# Fitting a two-helix minibinder to an AHSA1-like domain

The target is the Activator of Hsp90 ATPase AHSA1-like N-terminal domain-containing protein from Sphaeropleales, and the binder has 63 residues. All structures here are modelled, and every effect comes from comparing predicted interfaces rather than from measurement.

Target sequence: MAKWDERDPRWVVQNRDDGKNVGGWHWEERNVMAWSKEQLEELLTGIPAAEVGGLRISKLKTCTGEASITTRKGGKRLAIWDLNITLEWAATAESSGKEIKGTIEVREISSAHDDPDDIIFEFAAEGAGADQDAFKAVAASLKPQILEALTAFGQRLHGLE

Starting binder: SEEREEELRRIIRIFKQIIKQLEELIEEAKKGGDEETIEDLIEDLPIIIHVFLRMLEKYEESQ

In silico complex, binder last:
Amino acid sequence: MAKWDERDPRWVVQNRDDGKNVGGWHWEERNVMAWSKEQLEELLTGIPAAEVGGLRISKLKTCTGEASITTRKGGKRLAIWDLNITLEWAATAESSGKEIKGTIEVREISSAHDDPDDIIFEFAAEGAGADQDAFKAVAASLKPQILEALTAFGQRLHGLE
Amino acid sequence: SEEREEELRRIIRIFKQIIKQLEELIEEAKKGGDEETIEDLIEDLPIIIHVFLRMLEKYEESQ
């Protein structure tokens, strides 16, 4: 199985070690995952819930997938991204001073969807109990703000020089 | 398997993004009367298709 891949002439790069088309053709790809992680962290970290309790997105835990700019001669560009992220949310119960934490998993982040509600959200709290259930529900109320931030991310990627 | 199916769906999502953005470029060029851009995009289609065929070949070989 894998041995055939390594010696297939159709696959062997005709000097594609630089990750480009053979012969220096029209389209060049630039990986922008590192930039994308920085932008998503900037746009998403600190988003607060409107309610008392101080719940907010505290950090970008993971970001995986692909993000690239593909450029052709003449200056036209395609911005491609297909990302999965995990966010941490955190809150402090005022009466007890206890920190309550959880996650927001967001999958299939891309412009391929016609409906942004096709982006998959999963909300979780660390531990169990009434406080966890309540704060998880508050975290779920952040979905519109997260979608707004993801729209801003796409706009920034499209404008990236 | 689930992993292989998810990989194929990811390839399709990438392709959809490229098609969507190509359509947007074509519409923008038409509004501006930019026939040179339209011809350039037509010349690029076989290259883009070739890249996706390579992606599908890699997926098929991993079965």
């Amino acid at each position: 199985m894998a041995k055939w891949d390594e010696r297939d002439p159709r696959w062997v790069v005709q000097n594609r070690d630089d990750g480009k088309n053979v012969g220096g053709w029209h389209w060049e790809e630039r990986n922008v995952m590192a930039w994308s992680k920085e932008q998503l962290e900037e746009l998403l970290t600190g988003i607060p819930a409107a309610e008392v309790g101080g719940l907010r997105i505290s950090k970008l835990k993971t970001c995986t997938g692909e993000a690239s700019i593909t450029t052709r001669k003449g200056g036209k560009r395609l911005a491609i991204w297909d990302l999965n992220i995990t966010l941490e949310w955190a809150a402090t119960a005022e009466s007890s001073g206890k920190e309550i934490k959880g996650t927001i998993e967001v999958r299939e982040i891309s412009s391929a969807h016609d409906d942004p509600d096709d982006i998959i959200f999963e909300f979780a709290a660390e531990g169990a109990g009434a406080d966890q259930d309540a704060f998880k529900a508050v975290a779920a109320s952040l979905k519109p703000q997260i979608l707004e931030a993801l729209t801003a991310f796409g706009q920034r990627l499209h404008g990236l020089e | 398997s689930e992993e292989r199916e998810e990989e194929l769906r990811r390839i399709i999502r990438i392709f959809k993004q490229i098609i969507k953005q190509l359509e947007e470029l074509i519409e923008e060029a038409k509004k501006g009367g930019d026939e040179e851009t339209i011809e350039d995009l037509i010349e690029d289609l076989p290259i883009i298709i070739h890249v996706f065929l390579r992606m599908l070949e890699k997926y098929e070989e991993s079965q």

The binder's helix 1 lies across the target's strands. Its Ile14 and Ile18 rest on target Ile80, its Arg13 forms salt bridges with Asp82 and Glu108, and its Gln17, Lys20 and Gln21 hydrogen-bond to the target's backbone. On helix 2, Asp40 and Asp44 pair with target Arg72, while Ile47 and Ile48 meet a loop carrying target Trp25 and Trp27.

Each variant is built on, and compared with, the best design so far, called the template. Mutations always refer to the binder.

## The Ser111 loop and the helix ends

With K20R and E57D, predicted binding resembles that of the template. Binder Lys20 hydrogen-bonds to the backbone of target Ser111. Arginine keeps that bond, and its broad guanidinium group also reaches the backbone of Ala112 and the charge of Asp114. Binder position 57 has no lasting contact either way. The extra interactions bring no net gain, and the template stays.

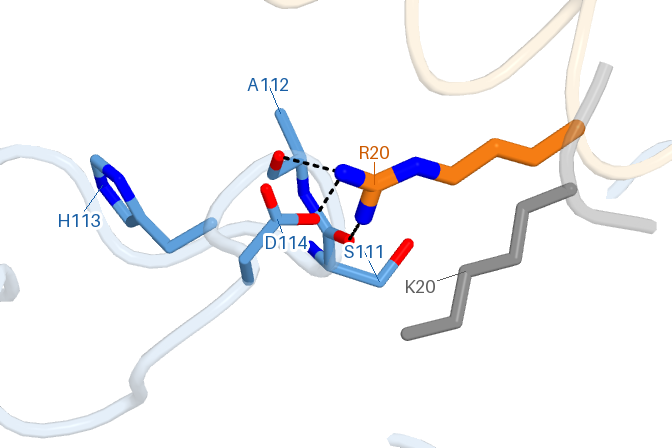
K20R beside target Ser111, Ala112, His113 and Asp114, with the old side chain in gray, the new one in orange and target residues in blue. Only one of the repeated predictions is pictured each time, with dashes for its possible hydrogen bonds; the text follows the consensus of the predictions, so the two can differ.

Once L8G and K58T are in the sequence, affinity is predicted to be higher. Neither position holds on to the target before or after, so the effect is presumably indirect. The binder shifts: its Gln17 gains a hydrogen bond to target Ser111 and its Asp44 settles against Trp25, while its Gln21 leaves His158. Neither mutation can be credited separately, and both join the template.

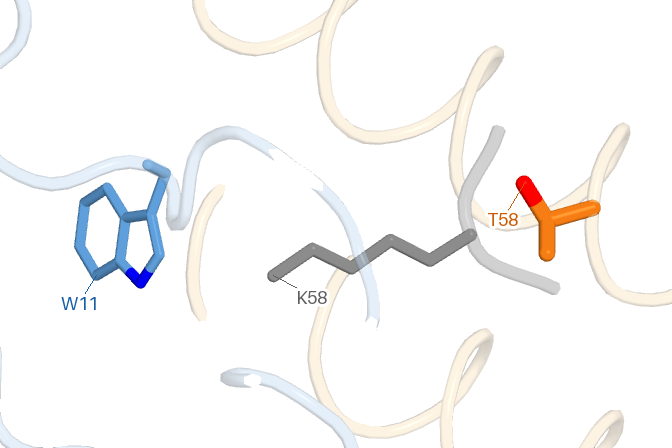
K58T, shown with target Trp11.

## Target Ile80 and the tryptophan loop

Carrying I14L and I47L, the binder is expected to attach much less firmly. Ile14 only grazes target Glu66, Ile80 and Asp82, and leucine loses even the touch on Asp82. Leu47 keeps target Trp25 and adds the target's Arg10 and Trp11, but the binder moves, and its own Arg10, Leu25 and Asp44 come away from target Asp82, Lys76 and Trp25. Leucine has isoleucine's volume but branches farther from the backbone, which may be enough to reseat a helix. The pair is dropped.

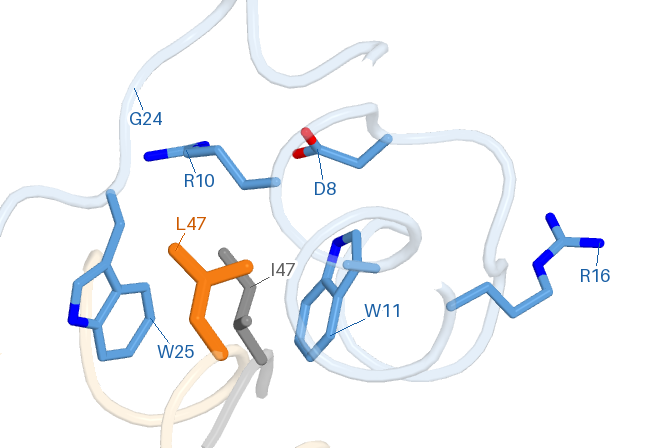
I47L among target Asp8, Arg10, Trp11, Arg16, Gly24 and Trp25.

For I14W, the binding outlook is likely negative. The large indole ring finds target Trp4 in place of isoleucine's light contacts around Ile80. Next door, binder Arg10 loses its salt bridge to target Glu66 and its packing against Asp82. Gains at binder Lys20 and Gln21 apparently fail to cover the cost, and Ile14 stays.

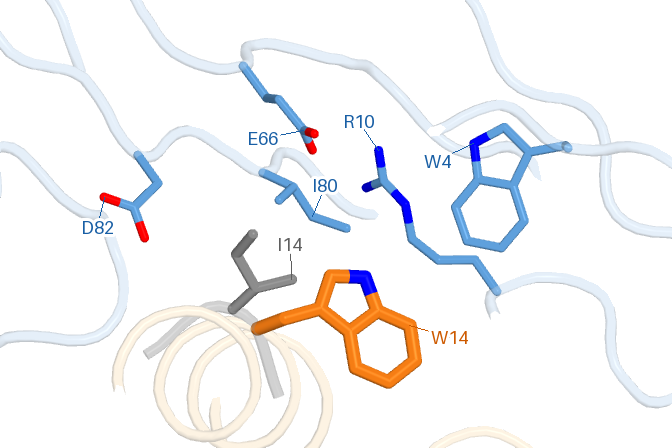
I14W with target Trp4, Arg10, Glu66, Ile80 and Asp82.

The I48S variant is a keeper, predicted to bind the target better. Ile48 leans on target Trp25 in the template, whereas serine hydrogen-bonds to target Arg72. Binder Asp40 also gains a salt bridge to target Lys73, and Gln21 recovers His158, though Leu25 leaves Lys76. Despite the aromatic rings nearby, this spot seems to suit a small hydroxyl that can meet the arginine. Ser48 is carried forward.

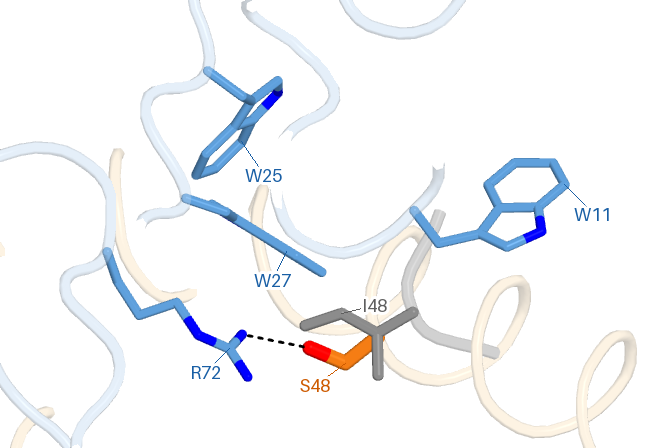
I48S with target Trp11, Trp25, Trp27 and Arg72.

## Charged partners along both helices

With R9E, D44E and I47L, predicted binding trails that of the template. Binder Arg9 sits at the fringe of target Glu108, so glutamate there brings two negative charges together. Glu44 preserves aspartate's contacts with target Trp25 and Arg72, while Leu47 keeps Val22 and Trp25 but loses Trp27. Repulsion and lost packing are both plausible causes, and none of the mutations is kept.

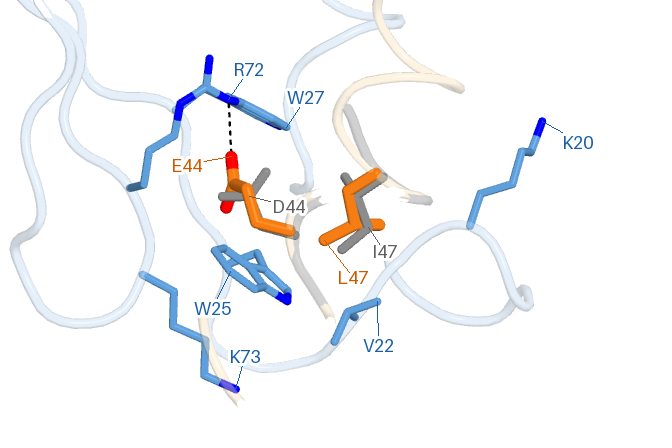
D44E and I47L with target Lys20, Val22, Trp25, Trp27, Arg72 and Lys73.

Once I18V, E43K and H50W are in place, modelled affinity falls sharply. Valine, one carbon shorter than Ile18, still reaches target Ile80 but misses Leu78. Binder Glu43 rests on target Trp25 and pairs with Lys73; lysine does neither and brings the same charge as that former partner. Trp50 finds a new contact with the target's Arg10, but the binder shifts and its Ile14 leaves Ile80. Hydrophobic and electrostatic losses may both contribute, and the template stands.

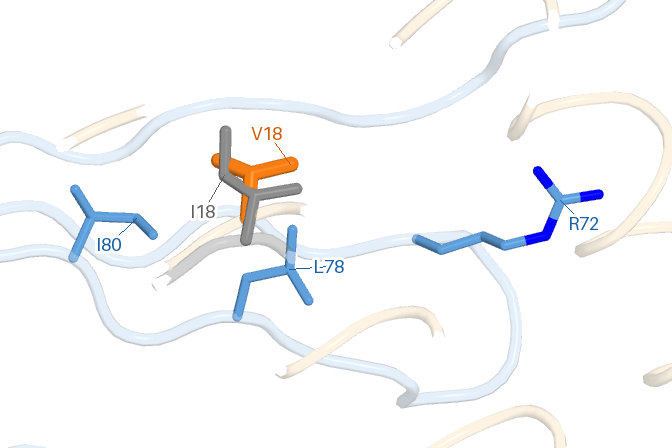
I18V with target Arg72, Leu78 and Ile80.

Carrying E7M and R10M, the binder is predicted to attach far less firmly, and the model cannot place it reliably. Binder Glu7 has no regular partner, but binder Arg10 forms a salt bridge with target Asp82. Methionine offers length without charge, so that lost pairing is the likelier cause, although the two mutations are not separated. Both are discarded.

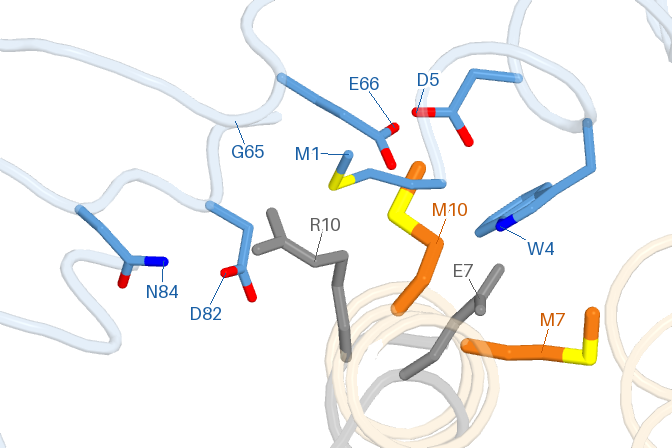
R10M and E7M laid onto the template's pose, with target Met1, Trp4, Asp5, Gly65, Glu66, Asp82 and Asn84.

For E7I, R10S and D44G, the binding outlook is strongly negative, again with no dependable model of the complex. Serine at binder position 10 cannot form the salt bridge to target Asp82. Glycine removes the side chain that joins binder position 44 to target Arg72 and Trp25, and it tends to loosen helices. Each helix thus gives up a charged anchor, which probably explains the result. The variant is set aside.

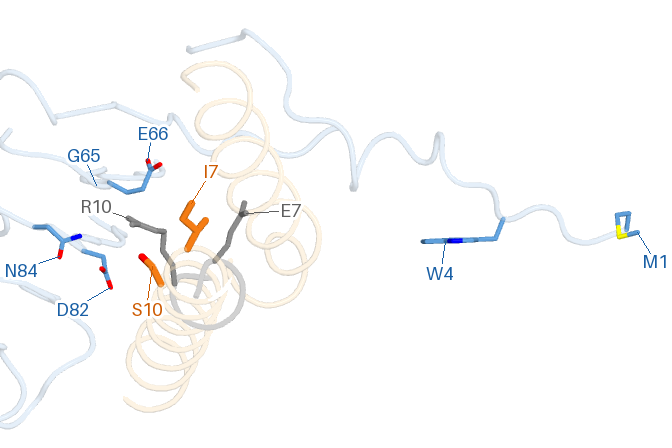
R10S and E7I with target Met1, Trp4, Gly65, Glu66, Asp82 and Asn84.

## Helix 2 beside Trp25 and Trp11

The I47R variant is predicted to bring no real gain or loss. Binder Ile47 touches target Val22, Trp25 and Trp27, while arginine keeps only Trp25, which binder Glu43 now leaves. Arginine's long stem and flat charged tip can both lie against an aromatic ring, perhaps making up for the lost packing. The template retains isoleucine.

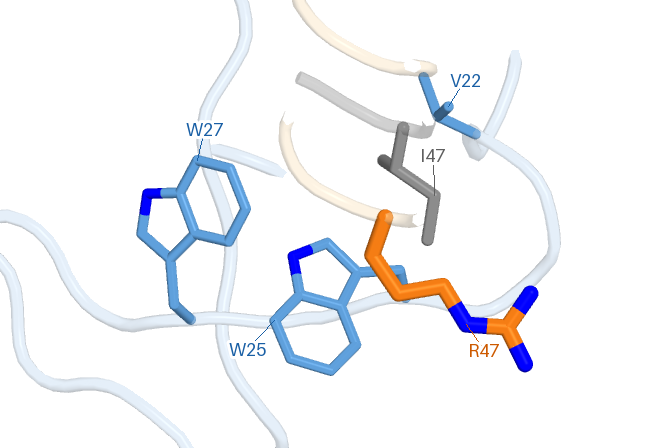
I47R with target Val22, Trp25 and Trp27.

Predicted binding by the H50D variant is close to that of the template. Neither histidine nor aspartate engages the target consistently, which fits a position where a new negative charge makes little difference. The mutation is not adopted here.

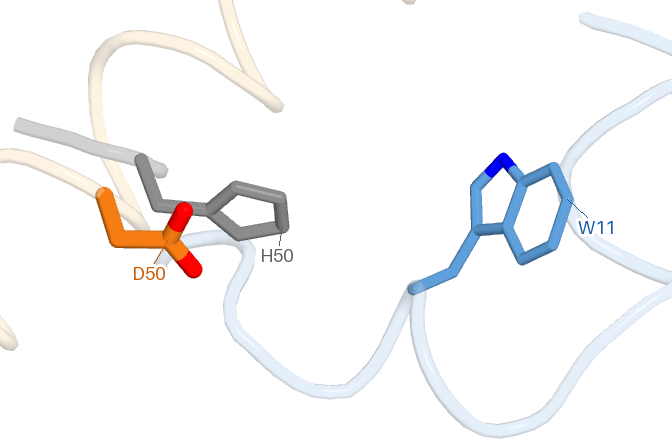
H50D, shown with target Trp11.

## The Ser111 loop, Leu78 and Lys73

Once K20R and R54H are introduced, affinity is expected to be much lower, and the binder's placement becomes uncertain. In the template, Lys20 bonds to the backbone of target Ser111 and Arg54 has no stable contact. K20R was tolerated alongside E57D, so suspicion falls on R54H or the combination, but the contacts offer no explanation. The pair is dropped.

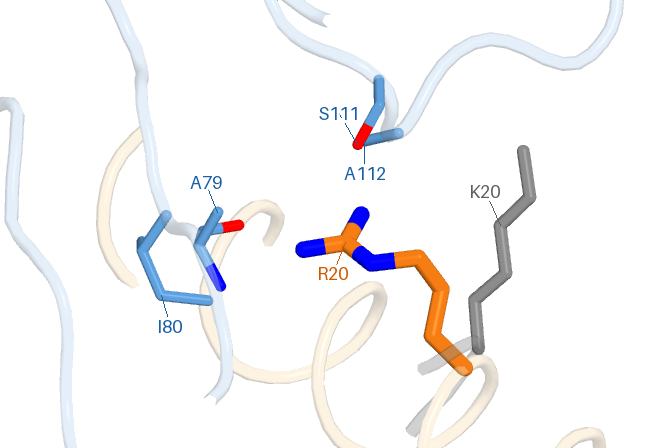
K20R laid onto the template's pose, with target Ala79, Ile80, Ser111 and Ala112.

Carrying L22I and E43R, the binder is modelled as attaching less firmly. Leu22 sits against target Leu78, which isoleucine only brushes. Arg43, like lysine before it, forfeits glutamate's contacts with target Trp25 and Lys73. The binder shifts, and its Asp40 trades Lys73 for Arg72. Both variants with a positive residue at 43 also thin the packing on Leu78, so the two costs cannot be told apart. The template is unchanged.

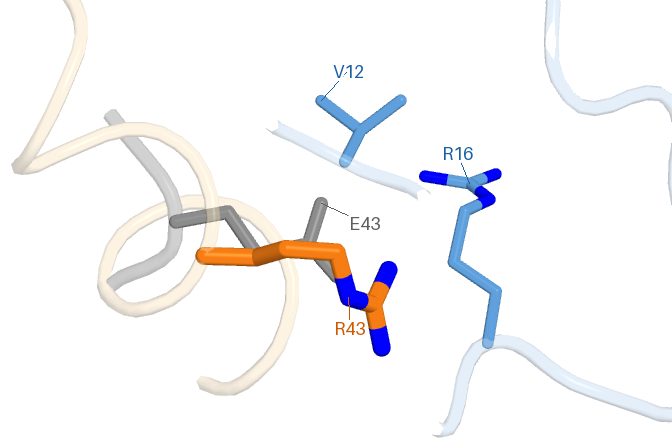
E43R, with the old binder laid onto the new pose, near target Val12 and Arg16.

For I18L and V51T, the binding outlook is very likely to be poor, a large predicted drop with no trustworthy placement of the binder. Ile18 spans target Leu78 and Ile80, and binder Val51 nestles against target Trp11 and Trp27. Leucine changes the branching at the first site, while threonine swaps a methyl for a hydroxyl at the second. Either could spoil a close hydrophobic fit, and neither is kept.

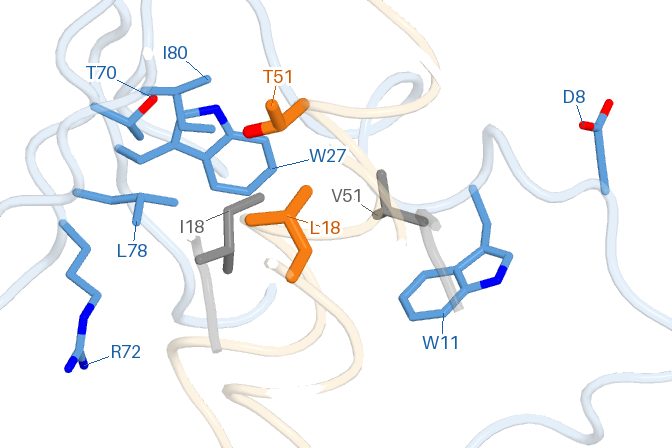
I18L and V51T with target Asp8, Trp11, Trp27, Thr70, Arg72, Leu78 and Ile80.

The E43W, D44L and V51F variant is one to drop, predicted to bind far worse and without a settled position on the target. It removes the acids that pair with target Lys73 and Arg72, and puts a bulky ring where valine fits against Trp11 and Trp27. A tryptophan-rich surface might seem to invite large hydrophobic groups, but here they probably crowd it and leave its positive neighbours short of partners.

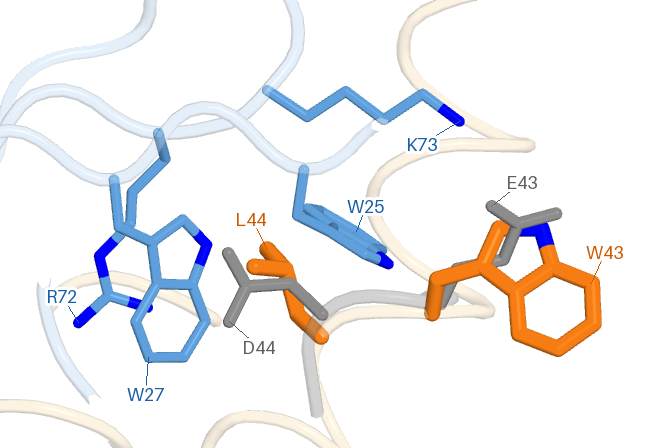
E43W and D44L laid onto the template's pose, with target Trp25, Trp27, Arg72 and Lys73.

With K20R, D40N and H50D, predicted binding surpasses that of the template. Arg20 again bonds to the backbone of target Ser111 and Ala112 and pairs with Asp114. Asn40 stays against target Lys73 without aspartate's salt bridge, and Asp50 has no steady partner. Binder Leu25 regains target Lys76, while Glu43 and Asp44 leave Trp25. H50D alone was neutral, and K20R has not helped in other company, so the gain may come from D40N or from the combination. All three enter the template.

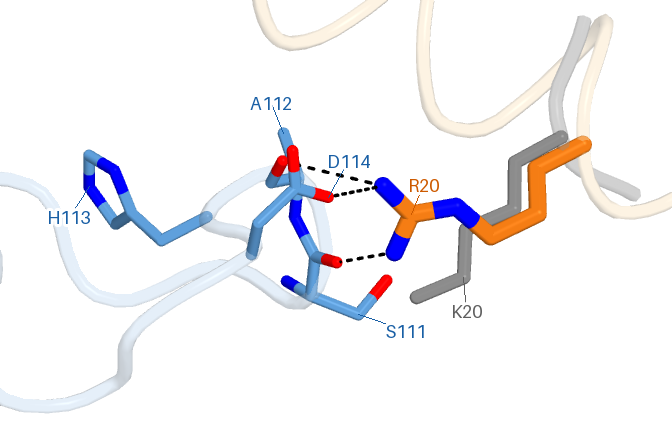
K20R with target Ser111, Ala112, His113 and Asp114.

## Target Asp82, Ile80 and Lys76

Once R13Y and D50E are in the sequence, predicted affinity is far lower, with no convincing bound arrangement. Binder Arg13 bridges target Asp82 and Glu108 and lies against Ala112, and uncharged tyrosine cannot replace those salt bridges. Since Asp50 makes no lasting contact, R13Y is the likelier cause, though it is not tested alone. Both are rejected.

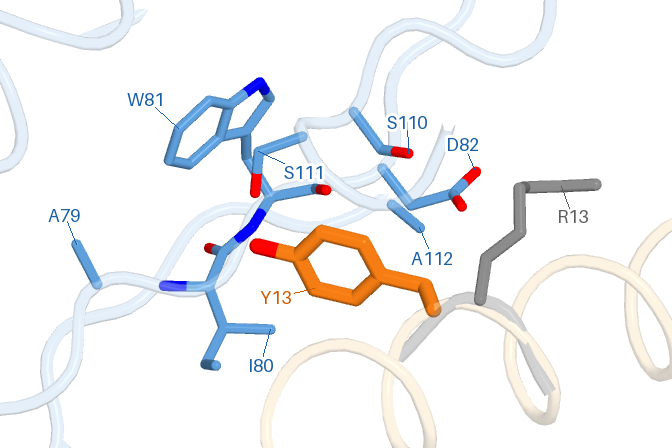
R13Y laid onto the template's pose, with target Ala79, Ile80, Trp81, Asp82, Ser110, Ser111 and Ala112.

Carrying I14L alone, the binder is expected to attach less firmly. Ile14 rests on target Ile80 in this template, whereas leucine turns to target Trp4, as tryptophan did. The binder shifts, and new hydrogen bonds from its Gln17 to target Ser110 and Ser111 do not make up the difference. Every replacement tried at position 14 comes with a predicted loss, suggesting that isoleucine's shape seats helix 1 best. It stays.

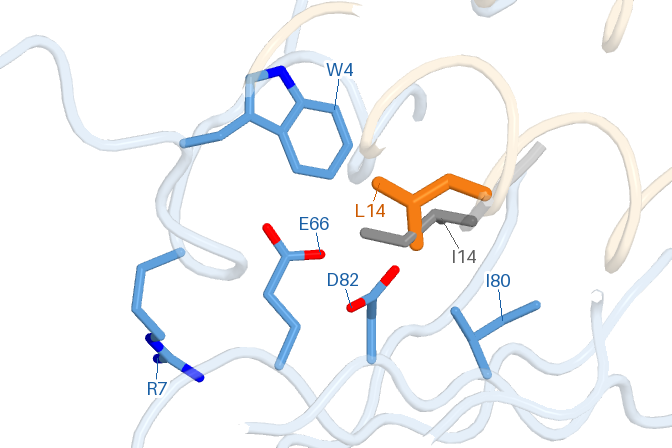
I14L with target Trp4, Arg7, Glu66, Ile80 and Asp82.

For T37D, the binding outlook is sharply negative, and the model no longer docks the binder with confidence. Binder Thr37 packs against target Lys76, so aspartate might look like a ready salt-bridge partner. Lysine also has a long hydrocarbon stem, however, which threonine's methyl group may suit better than a carboxylate does. Without a reliable structure that remains an inference. Thr37 is retained.

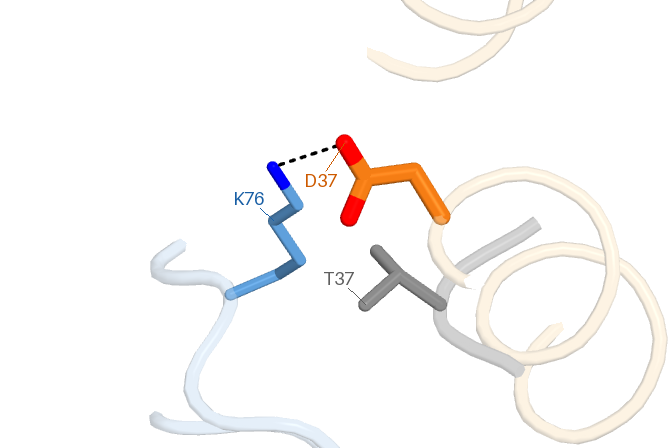
T37D beside target Lys76.

## What the target wants from a binder

The best design combines L8G, K20R, D40N, I48S, H50D and K58T. It has a confidently modelled interface and is predicted to bind far better than the starting design.

Final binder: SEEREEEGRRIIRIFKQIIRQLEELIEEAKKGGDEETIENLIEDLPISIDVFLRMLETYEESQ

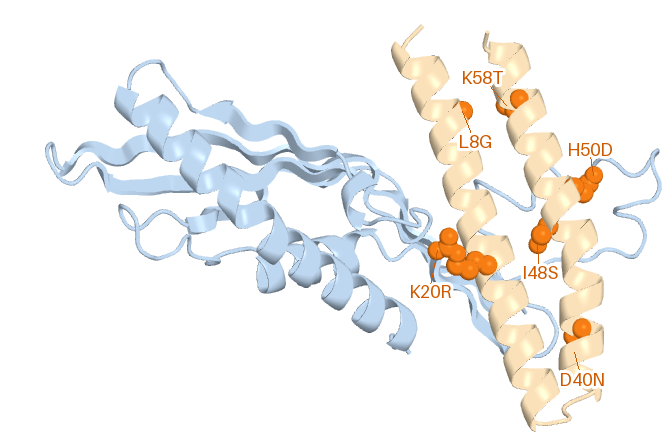
The whole final complex, with the target in pale blue, the binder in pale orange and side chains that differ from the start as orange spheres.

On helix 1, the predictions favor arginines at binder positions 10 and 13, facing the target's acidic Glu66, Asp82 and Glu108. They favor Ile14, Ile18 and Leu22 over target Ile80 and Leu78, where even variants with similar hydrophobic side chains fare worse. Binder Gln17 and Gln21, never mutated, supply hydrogen bonds to the target's backbone. Arg20 adds a grip on the target's Ser111–Asp114 loop, although its predicted benefit appears only together with Asn40 and Asp50.

On helix 2, the predictions favor acids at 43 and 44 for target Lys73 and Arg72, a small hydroxyl at 48 for Arg72, threonine at 37 against Lys76, and compact valine at 51 against Trp27. Position 47 accepts isoleucine or arginine beside target Trp25, and position 50 accepts histidine or aspartate.

The clearest things to avoid, each tested alone, are leucine or tryptophan at 14 and aspartate at 37. Combined mutations also argue against removing the helix 1 arginines, making 43 positive, putting an acid at 9 near target Glu108, or crowding the target's tryptophans with bulky groups. Positions without direct contacts deserve care too, since changes there can alter how the whole binder is predicted to sit.